Side-chain swaps in a minibinder against a blue copper protein

The starting design was a 63-residue minibinder that laid two helices against a blue (type 1) copper domain-containing protein from a Thermoleophilaceae bacterium. All structures and binding effects described here were computed, and none was measured.

Target sequence: MRRLPPLALLAGILAGCGGGGDDEPGRTLSVEAGAPVPVSAKEYSFDPKTIIVASPGPVLFMLKNEGGLAHDLTVTKDGKELGGVAAFAGRGKTKGGAVELPPGEYEFVCSVGDHEQLGMKGKLRVR

Starting binder: GLSEKEQIKKMMLEVYEDYAKEFFKKAEKGEASKKEIRMFAIFNRFMRWFFKENYGEEFKEKQ

A model of the two together, with the target as the first chain:
């Protein structure tokens, strides 16, 4: 069984997400070790809402801001912030951030203003 | 236009360059944390793998 190449994952970032997927129950994205993790942000959600990384190690997030407000992606575990993508504004702009994650269960949130409380969060599993 | 494959390469380079620029801006002021230094190292390692794997190219890190 072939694995999805990183280029196929990144093609979604170039195309931009339409409306339908953003309003649905959360999408799950599974990535191979070493693959970039594409995430779209808008008011007030991430797409995908669940991410599974196949092995521990470095994780590169590629966050596309599709909204009008600033957004970040902050990985947390047990209330501790572990890193992610720093806050930025600009509809259609993409920024990256890398963090090393041991095996475990994490959350990722937007830490800008009250966005997490408005539902801007997701789950991340590193196997 | 560029092909989809080349568009992805360009996007990855732009994202990396922006990240590196902000990192070195902090580092020049003595404000880069140990965590930020590690995150940049992780990013560089990922870029080397990504370019080799997908383009057969050696990635040149920002200095």
């Amino acid at each position: 069984m072939r694995r999805l190449p990183p280029l196929a994952l990144l093609a979604g970032i170039l195309a931009g997400c339409g409306g339908g997927g953003d309003d649905e129950p959360g999408r799950t994205l599974s990535v191979e070790a070493g693959a970039p993790v594409p995430v779209s942000a808008k008011e007030y959600s991430f797409d995908p809402k669940t991410i599974i990384v196949a092995s521990p190690g470095p994780v590169l997030f590629m966050l596309k801001n599709e909204g009008g407000l600033a957004h970040d992606l902050t990985v947390t575990k047990d209330g501790k912030e572990l890193g992610g993508v720093a806050a930025f504004a600009g509809r259609g702009k993409t920024k990256g951030g890398a963090v090393e994650l041991p095996p475990g269960e994490y959350e990722f949130v937007c830490s800008v203003g009250d966005h997490e409380q408005l539902g801007m969060k997701g789950k991340l599993r590193v196997r | 236009g560029l092909s989809e494959k080349e568009q992805i390469k360009k996007m990855m380079l732009e994202v990396y360059e922006d990240y590196a620029k902000e990192f070195f801006k902090k580092a020049e002021k003595g404000e880069a944390s140990k965590k930020e230094i590690r995150m940049f190292a992780i990013f560089n390692r990922f870029m080397r793998w990504f370019f080799k794997e997908n383009y057969g190219e050696e990635f040149k890190e920002k200095q």

The binder's first helix ran past target L60, M62, K95 and G96. Its second helix covered target P58 and A98 to E100, along with the loop from G34 to P36. Both also touched the leucine-rich stretch near the target's N-terminus. Each variant was made from, and compared with, the best design up to that point, called the template.

With F46L, the binder was predicted to hold the target far less avidly. In the second helix, F46 had lain across target G34, A35, P36 and L60, and with leucine there no reliable binding arrangement emerged. Glycine, alanine and proline offer a low surface that suits a flat ring, and leucine probably covered too little of it.

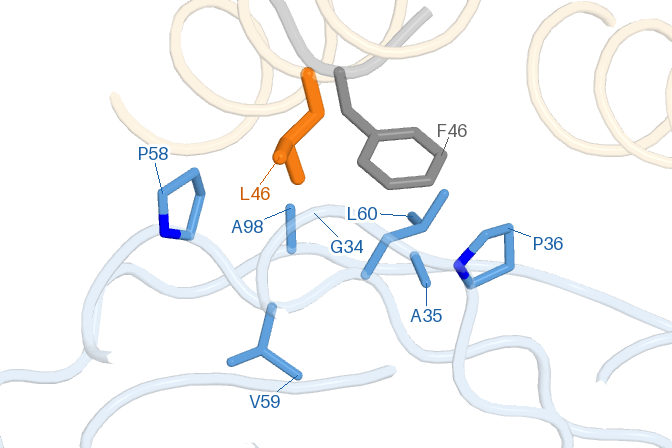
F46L beside target G34, A35, P36 and L60, with the old side chain in gray, the new one in orange and target residues in blue. The close-ups each come from a single predicted structure, whose polar contacts are dashed; the text follows the consensus of the predictions, so the two can differ.

When N54Y was engineered in, the modelled result was a much looser partner for the target. N54, farther along the second helix, had rested against target L7. Tyrosine might seem a good match for leucine, but the complex could not be placed with confidence, perhaps because the ring needed more room than the site allowed.

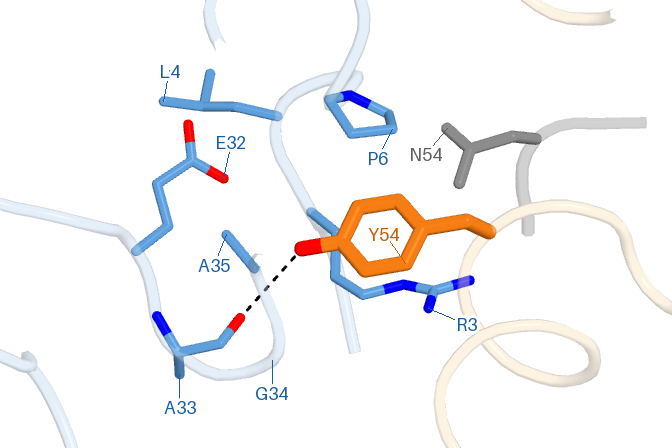
N54Y with target P6 and E32 to A35.

F46T sharply impaired predicted binding. The phenylalanine's fit against target G34 to P36 and L60 again gave way to an uncertain placement. Threonine is smaller and more polar than leucine, and the two results together suggested that this patch needed a broad nonpolar cover.

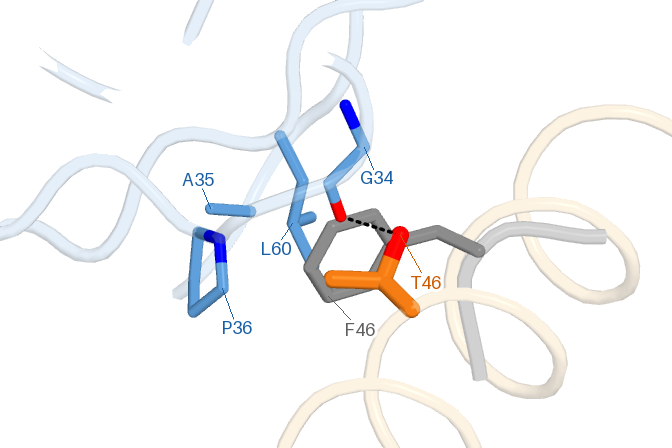
F46T with target G34, A35, P36 and L60.

With K35L, the binder was expected to bind far more avidly, and this variant became the template. K35, in the second helix, had only grazed target E81, whereas leucine settled against target L82. Binder M39 also gained contact with target G83 and G84, while the first helix gave up contacts with target L7, I13 and T94. Replacing a flexible, charged side chain with a nonpolar one apparently helped seat the second helix on this edge of the site.

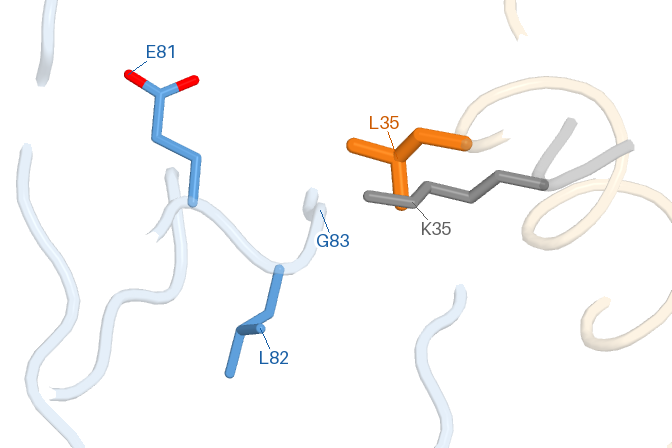
K35L with target E81, L82 and G83.

Once M39L was introduced, the target had an essentially unchanged partner in the predictions, and the template kept methionine. Leucine touched target V99 in place of G83 and G84. Binder F43 picked up target G97, but binder L35 lost target L82, so the gains and losses seem to have balanced.

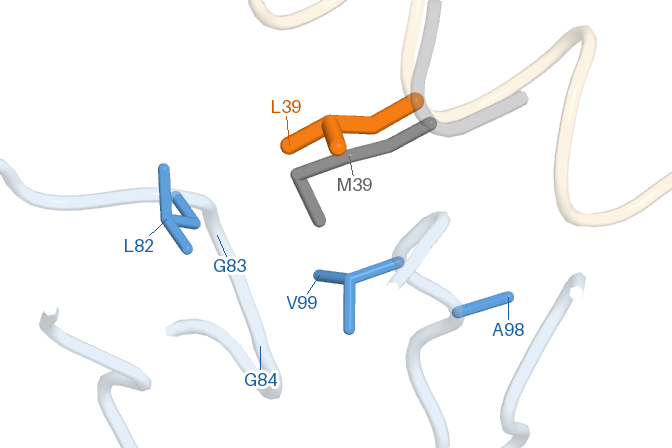
M39L with target L82 to G84, A98 and V99.

D18K greatly weakened predicted binding. D18, in the first helix, had formed a salt bridge with target K95. Lysine found no lasting partner, and the binder adopted a different orientation. Turning an attraction into a meeting of like charges was the likely cause.

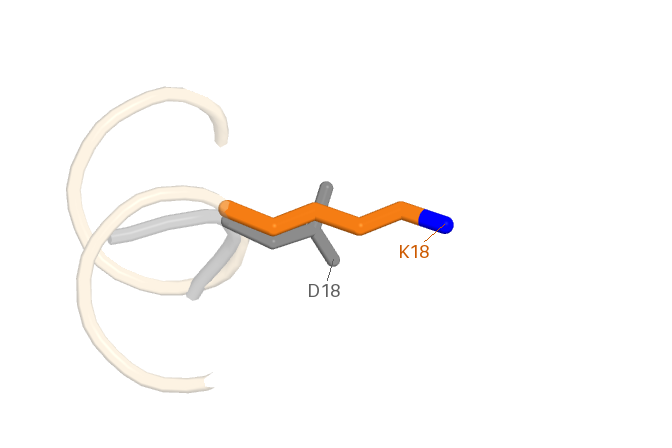
D18K in superimposed models, with no target residue near enough to be drawn.

With I42F, the modelled binder gripped the target much less well. I42, in the second helix, had fitted against target P58, A98, V99 and E100. Phenylalanine kept the contacts from A98 to E100 but lost the proline, suggesting that a compact, branched side chain fitted between these strands better than a long, rigid one.

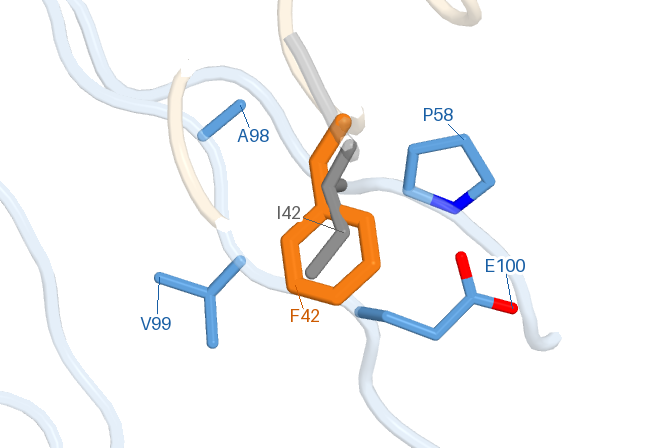
I42F with target P58, A98, V99 and E100.

Building in V15L gave the target a far looser predicted partner. V15, in the first helix, had sat against target M62 and the side of K95, and the leucine variant had no dependable placement. Its branching lies farther from the backbone and may have fitted poorly, though the contacts did not establish a cause.

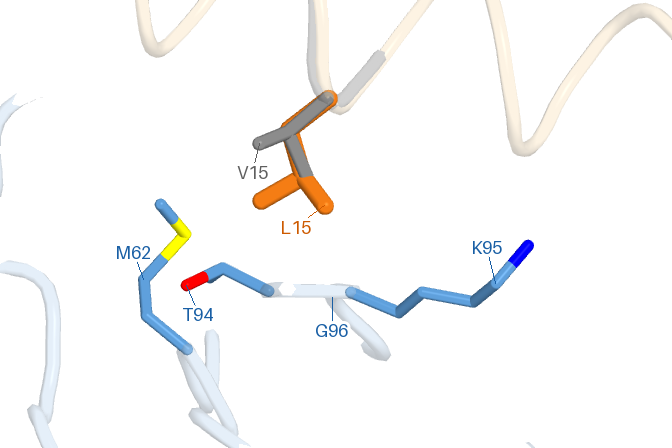
V15L overlaid on the template's position, with target M62 and T94 to G96.

Y19L lowered computed affinity by a wide margin. Y19, in the first helix, had only brushed target G96 and G97, and leucine still brushed G96. Binder K5, I8 and M11 even gained contacts with target L7, L14 and I13, respectively. These changes did not explain so large a loss.

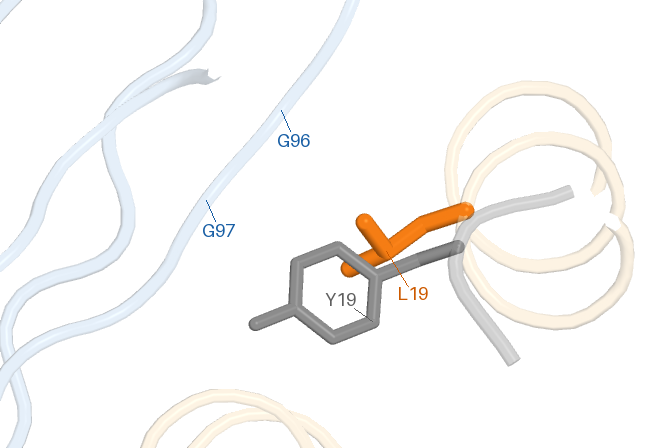
Y19L with target G96 and G97.

With R45Q, the binder was predicted to bind much less avidly. From the second helix, R45 had leaned on target P58 and formed a salt bridge with target E100. Glutamine is shorter and uncharged, so it could not make that bridge, and no convincing complex was obtained.

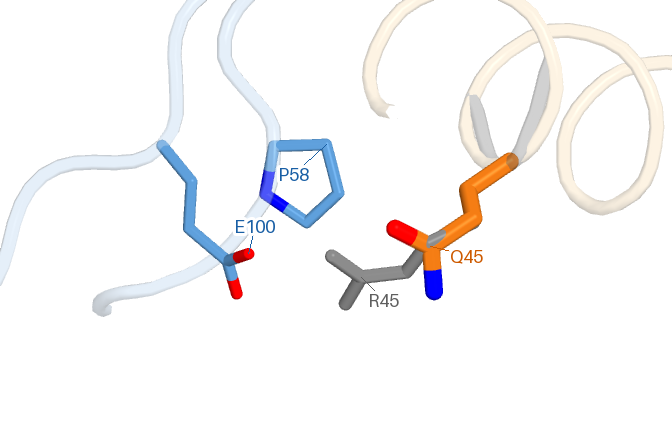
R45Q overlaid on the template's position, with target P58 and E100.

Engineering in R45H likewise left the target with a much looser modelled partner, again of uncertain placement. Histidine is short and mostly neutral at physiological pH. Both swaps suggested that arginine's reach and positive charge mattered beside target P58 and E100.

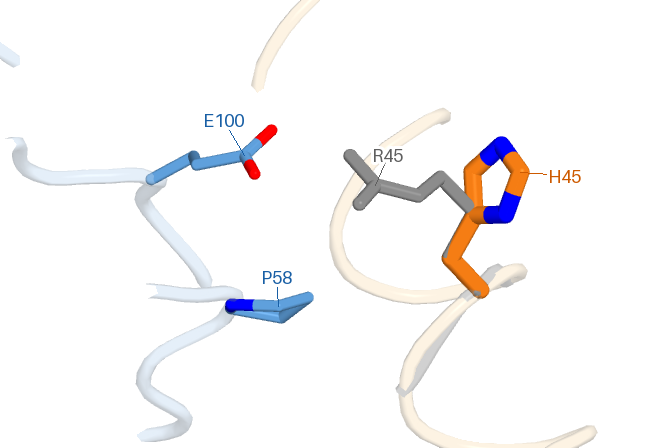
R45H overlaid on the template's position, with target P58 and E100.

Q7Y+M11R+F46L severely impaired predicted binding, and the binder found no well-defined position. In the first helix, Q7 had made no steady contact and M11 had touched target M62. F46 had spanned target G34 to P36, P58 and L60. F46L alone had been damaging in the starting design and may have sufficed here, so the other swaps could not be judged.

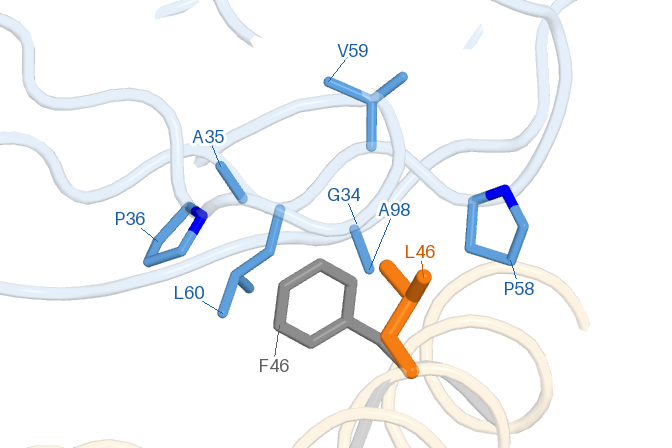
F46L from the combined variant, overlaid on the template's position, with target G34 to P36, P58 and L60.

With M12V, the binder was expected to bind more avidly, and this became the new template. M12, in the first helix, had reached target P36, L60 and M62, while valine touched only P36. Binder W49 gained target A33, although binder L35 and M39 lost target L82 and G84. The shorter side chain may have let the helices settle more comfortably, but the contacts alone did not account for the gain.

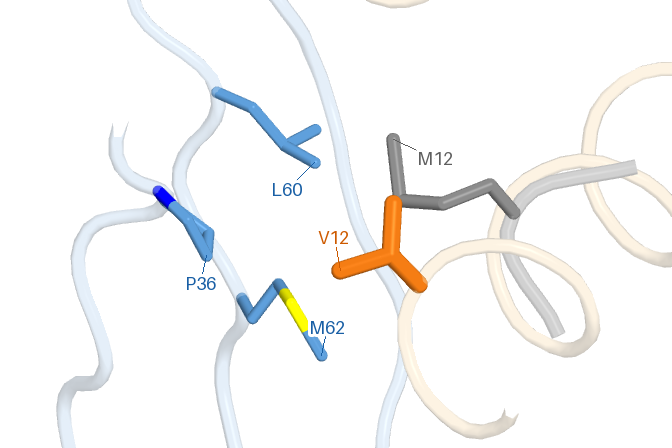
M12V with target P36, L60 and M62.

When V15E+I42T+E53K was engineered in, the target gained a tighter predicted partner, and all three swaps passed into the template. V15 had by then been only skimming the target. Glutamate lay against target M62, K95 and G96 and made a hydrogen bond to the G96 backbone, with its negative charge presumably welcome near the lysine. T42, branched like isoleucine, kept the contacts with target P58 and A98 to E100. In the second helix, K53 reached target A33, where E53 had had no steady partner. Binder L35 gained target G83, while the salt bridge from binder D18 to target K95 disappeared. No single swap could be given the credit.

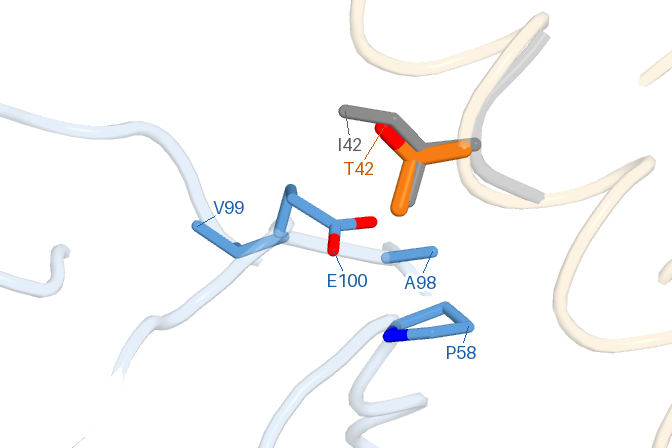
I42T from the combined variant, with target P58, A98, V99 and E100.

F43W weakened predicted binding. F43, in the second helix, had rested on target L60 and A98, and tryptophan extended this to G96 and G97. Binder V12 gained target L60 and the D18 salt bridge returned, but binder E15 and Y19 both lost target G96, including the backbone hydrogen bond. The larger ring appeared to gain its surface at the expense of its neighbours.

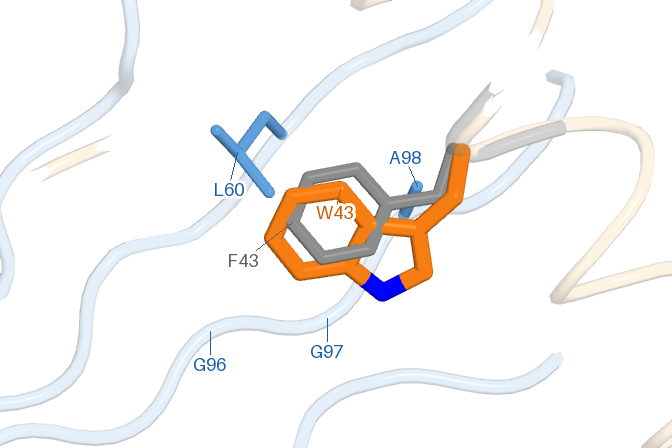
F43W with target L60 and G96 to A98.

With M11K, the modelled binder bound far less avidly. M11 had made only slight contact with target M62, yet the lysine variant could not be placed reliably. A positive charge may have been unwelcome beside that nonpolar residue, a reading consistent with the earlier variant containing M11R.

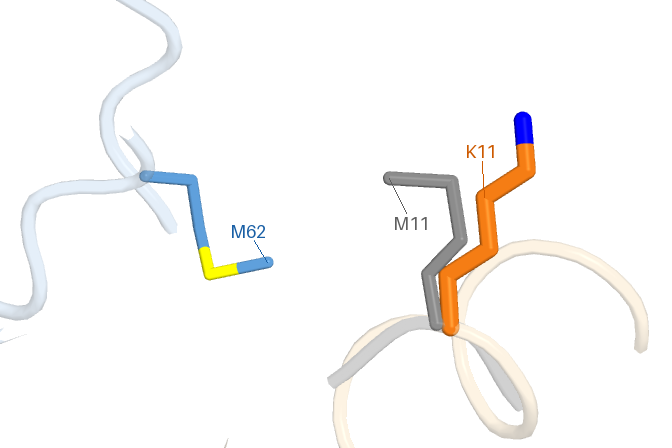
M11K overlaid on the template's position, with target M62.

Introducing F43I made the binder a much looser partner in the predictions, with no trustworthy arrangement on the target. Isoleucine probably could not cover target L60 and A98 as the flat ring had. Taken with the tryptophan result, this pointed to a narrow preference for phenylalanine's size and shape.

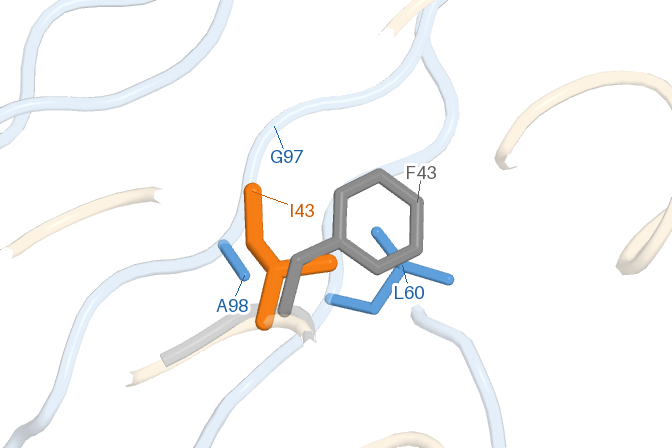
F43I overlaid on the template's position, with target L60, G97 and A98.

F46W greatly reduced computed affinity. Tryptophan kept target A35, P36, P58 and L60 and added V59, but lost G34, and the binder shifted. Binder M11 gained target P6, while binder V12, R45 and K53 came away from target P36, P58 and A33, respectively. The site apparently needed a ring but could not take a larger one without disturbing the surrounding fit.

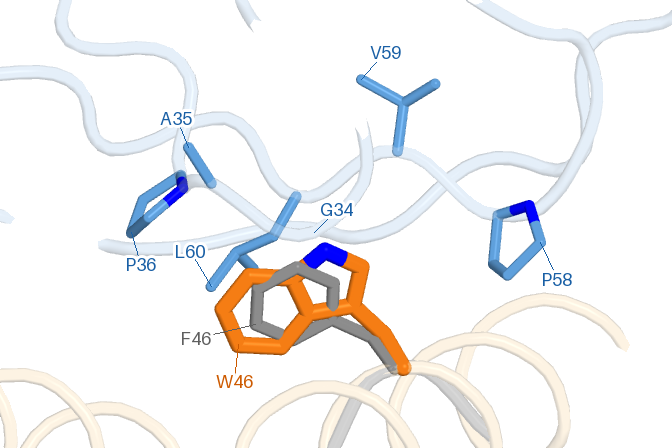
F46W in superimposed models, with target G34 to P36 and P58 to L60.

With E15M+L35K+T42I, the binder was predicted to bind less avidly, and the template stayed as it was. M15 still lay against target M62, K95 and G96 but lacked the backbone hydrogen bond. K35 lost leucine's contact with target G83, while I42 touched the same residues as threonine. The changes at 15 and 35 were the likelier causes, the latter in keeping with the earlier gain from K35L, but the swaps were not separated.

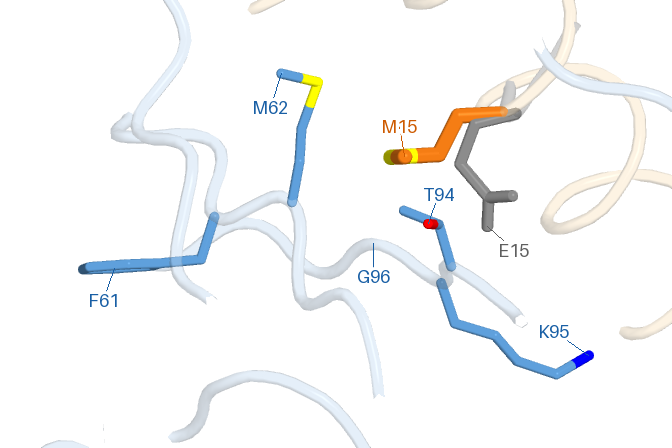
E15M from the combined variant in superimposed models, with target M62 and T94 to G96.

The best design overall carried M12V+V15E+K35L+I42T+E53K. It was predicted to bind far better than the starting design, through a confidently modelled interface.

Final binder: GLSEKEQIKKMVLEEYEDYAKEFFKKAEKGEASKLEIRMFATFNRFMRWFFKKNYGEEFKEKQ

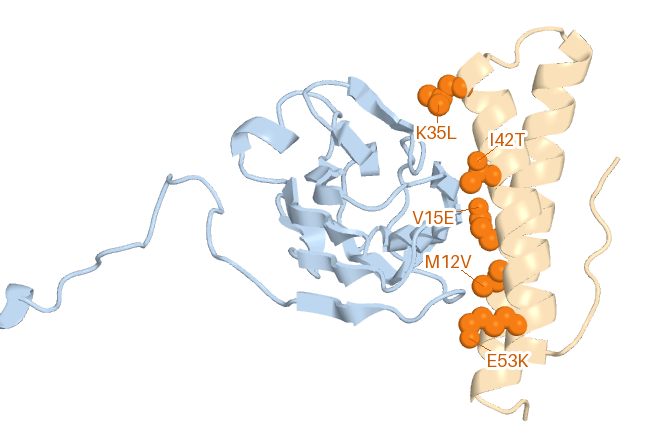
The whole final complex, with the target in pale blue, the binder in pale orange and side chains that differ from the start as orange spheres.

For this target, the predictions favored a closely fitted aromatic centre: binder F46 over target G34 to P36, P58 and L60, and binder F43 over target L60 and A98. Binder W49 and F50, which were never varied, extended that cover along the loop. Around the centre, the models preferred arginine at 45 to pair with target E100, a compact branched residue at 42, leucine at 35, valine at 12 and tyrosine at 19, with either methionine or leucine at 39. N54 ended up hydrogen-bonded to the backbone of target G34. E15, bonded to the backbone of target G96, and K53, against target A33, were supported only as part of a combination. The predictions argued against smaller or larger side chains at 43 and 46, bulky rings at 42 and 54, leucine at 15 or 19, loss of the charge at 45, and lysine at 11, 18 or 35.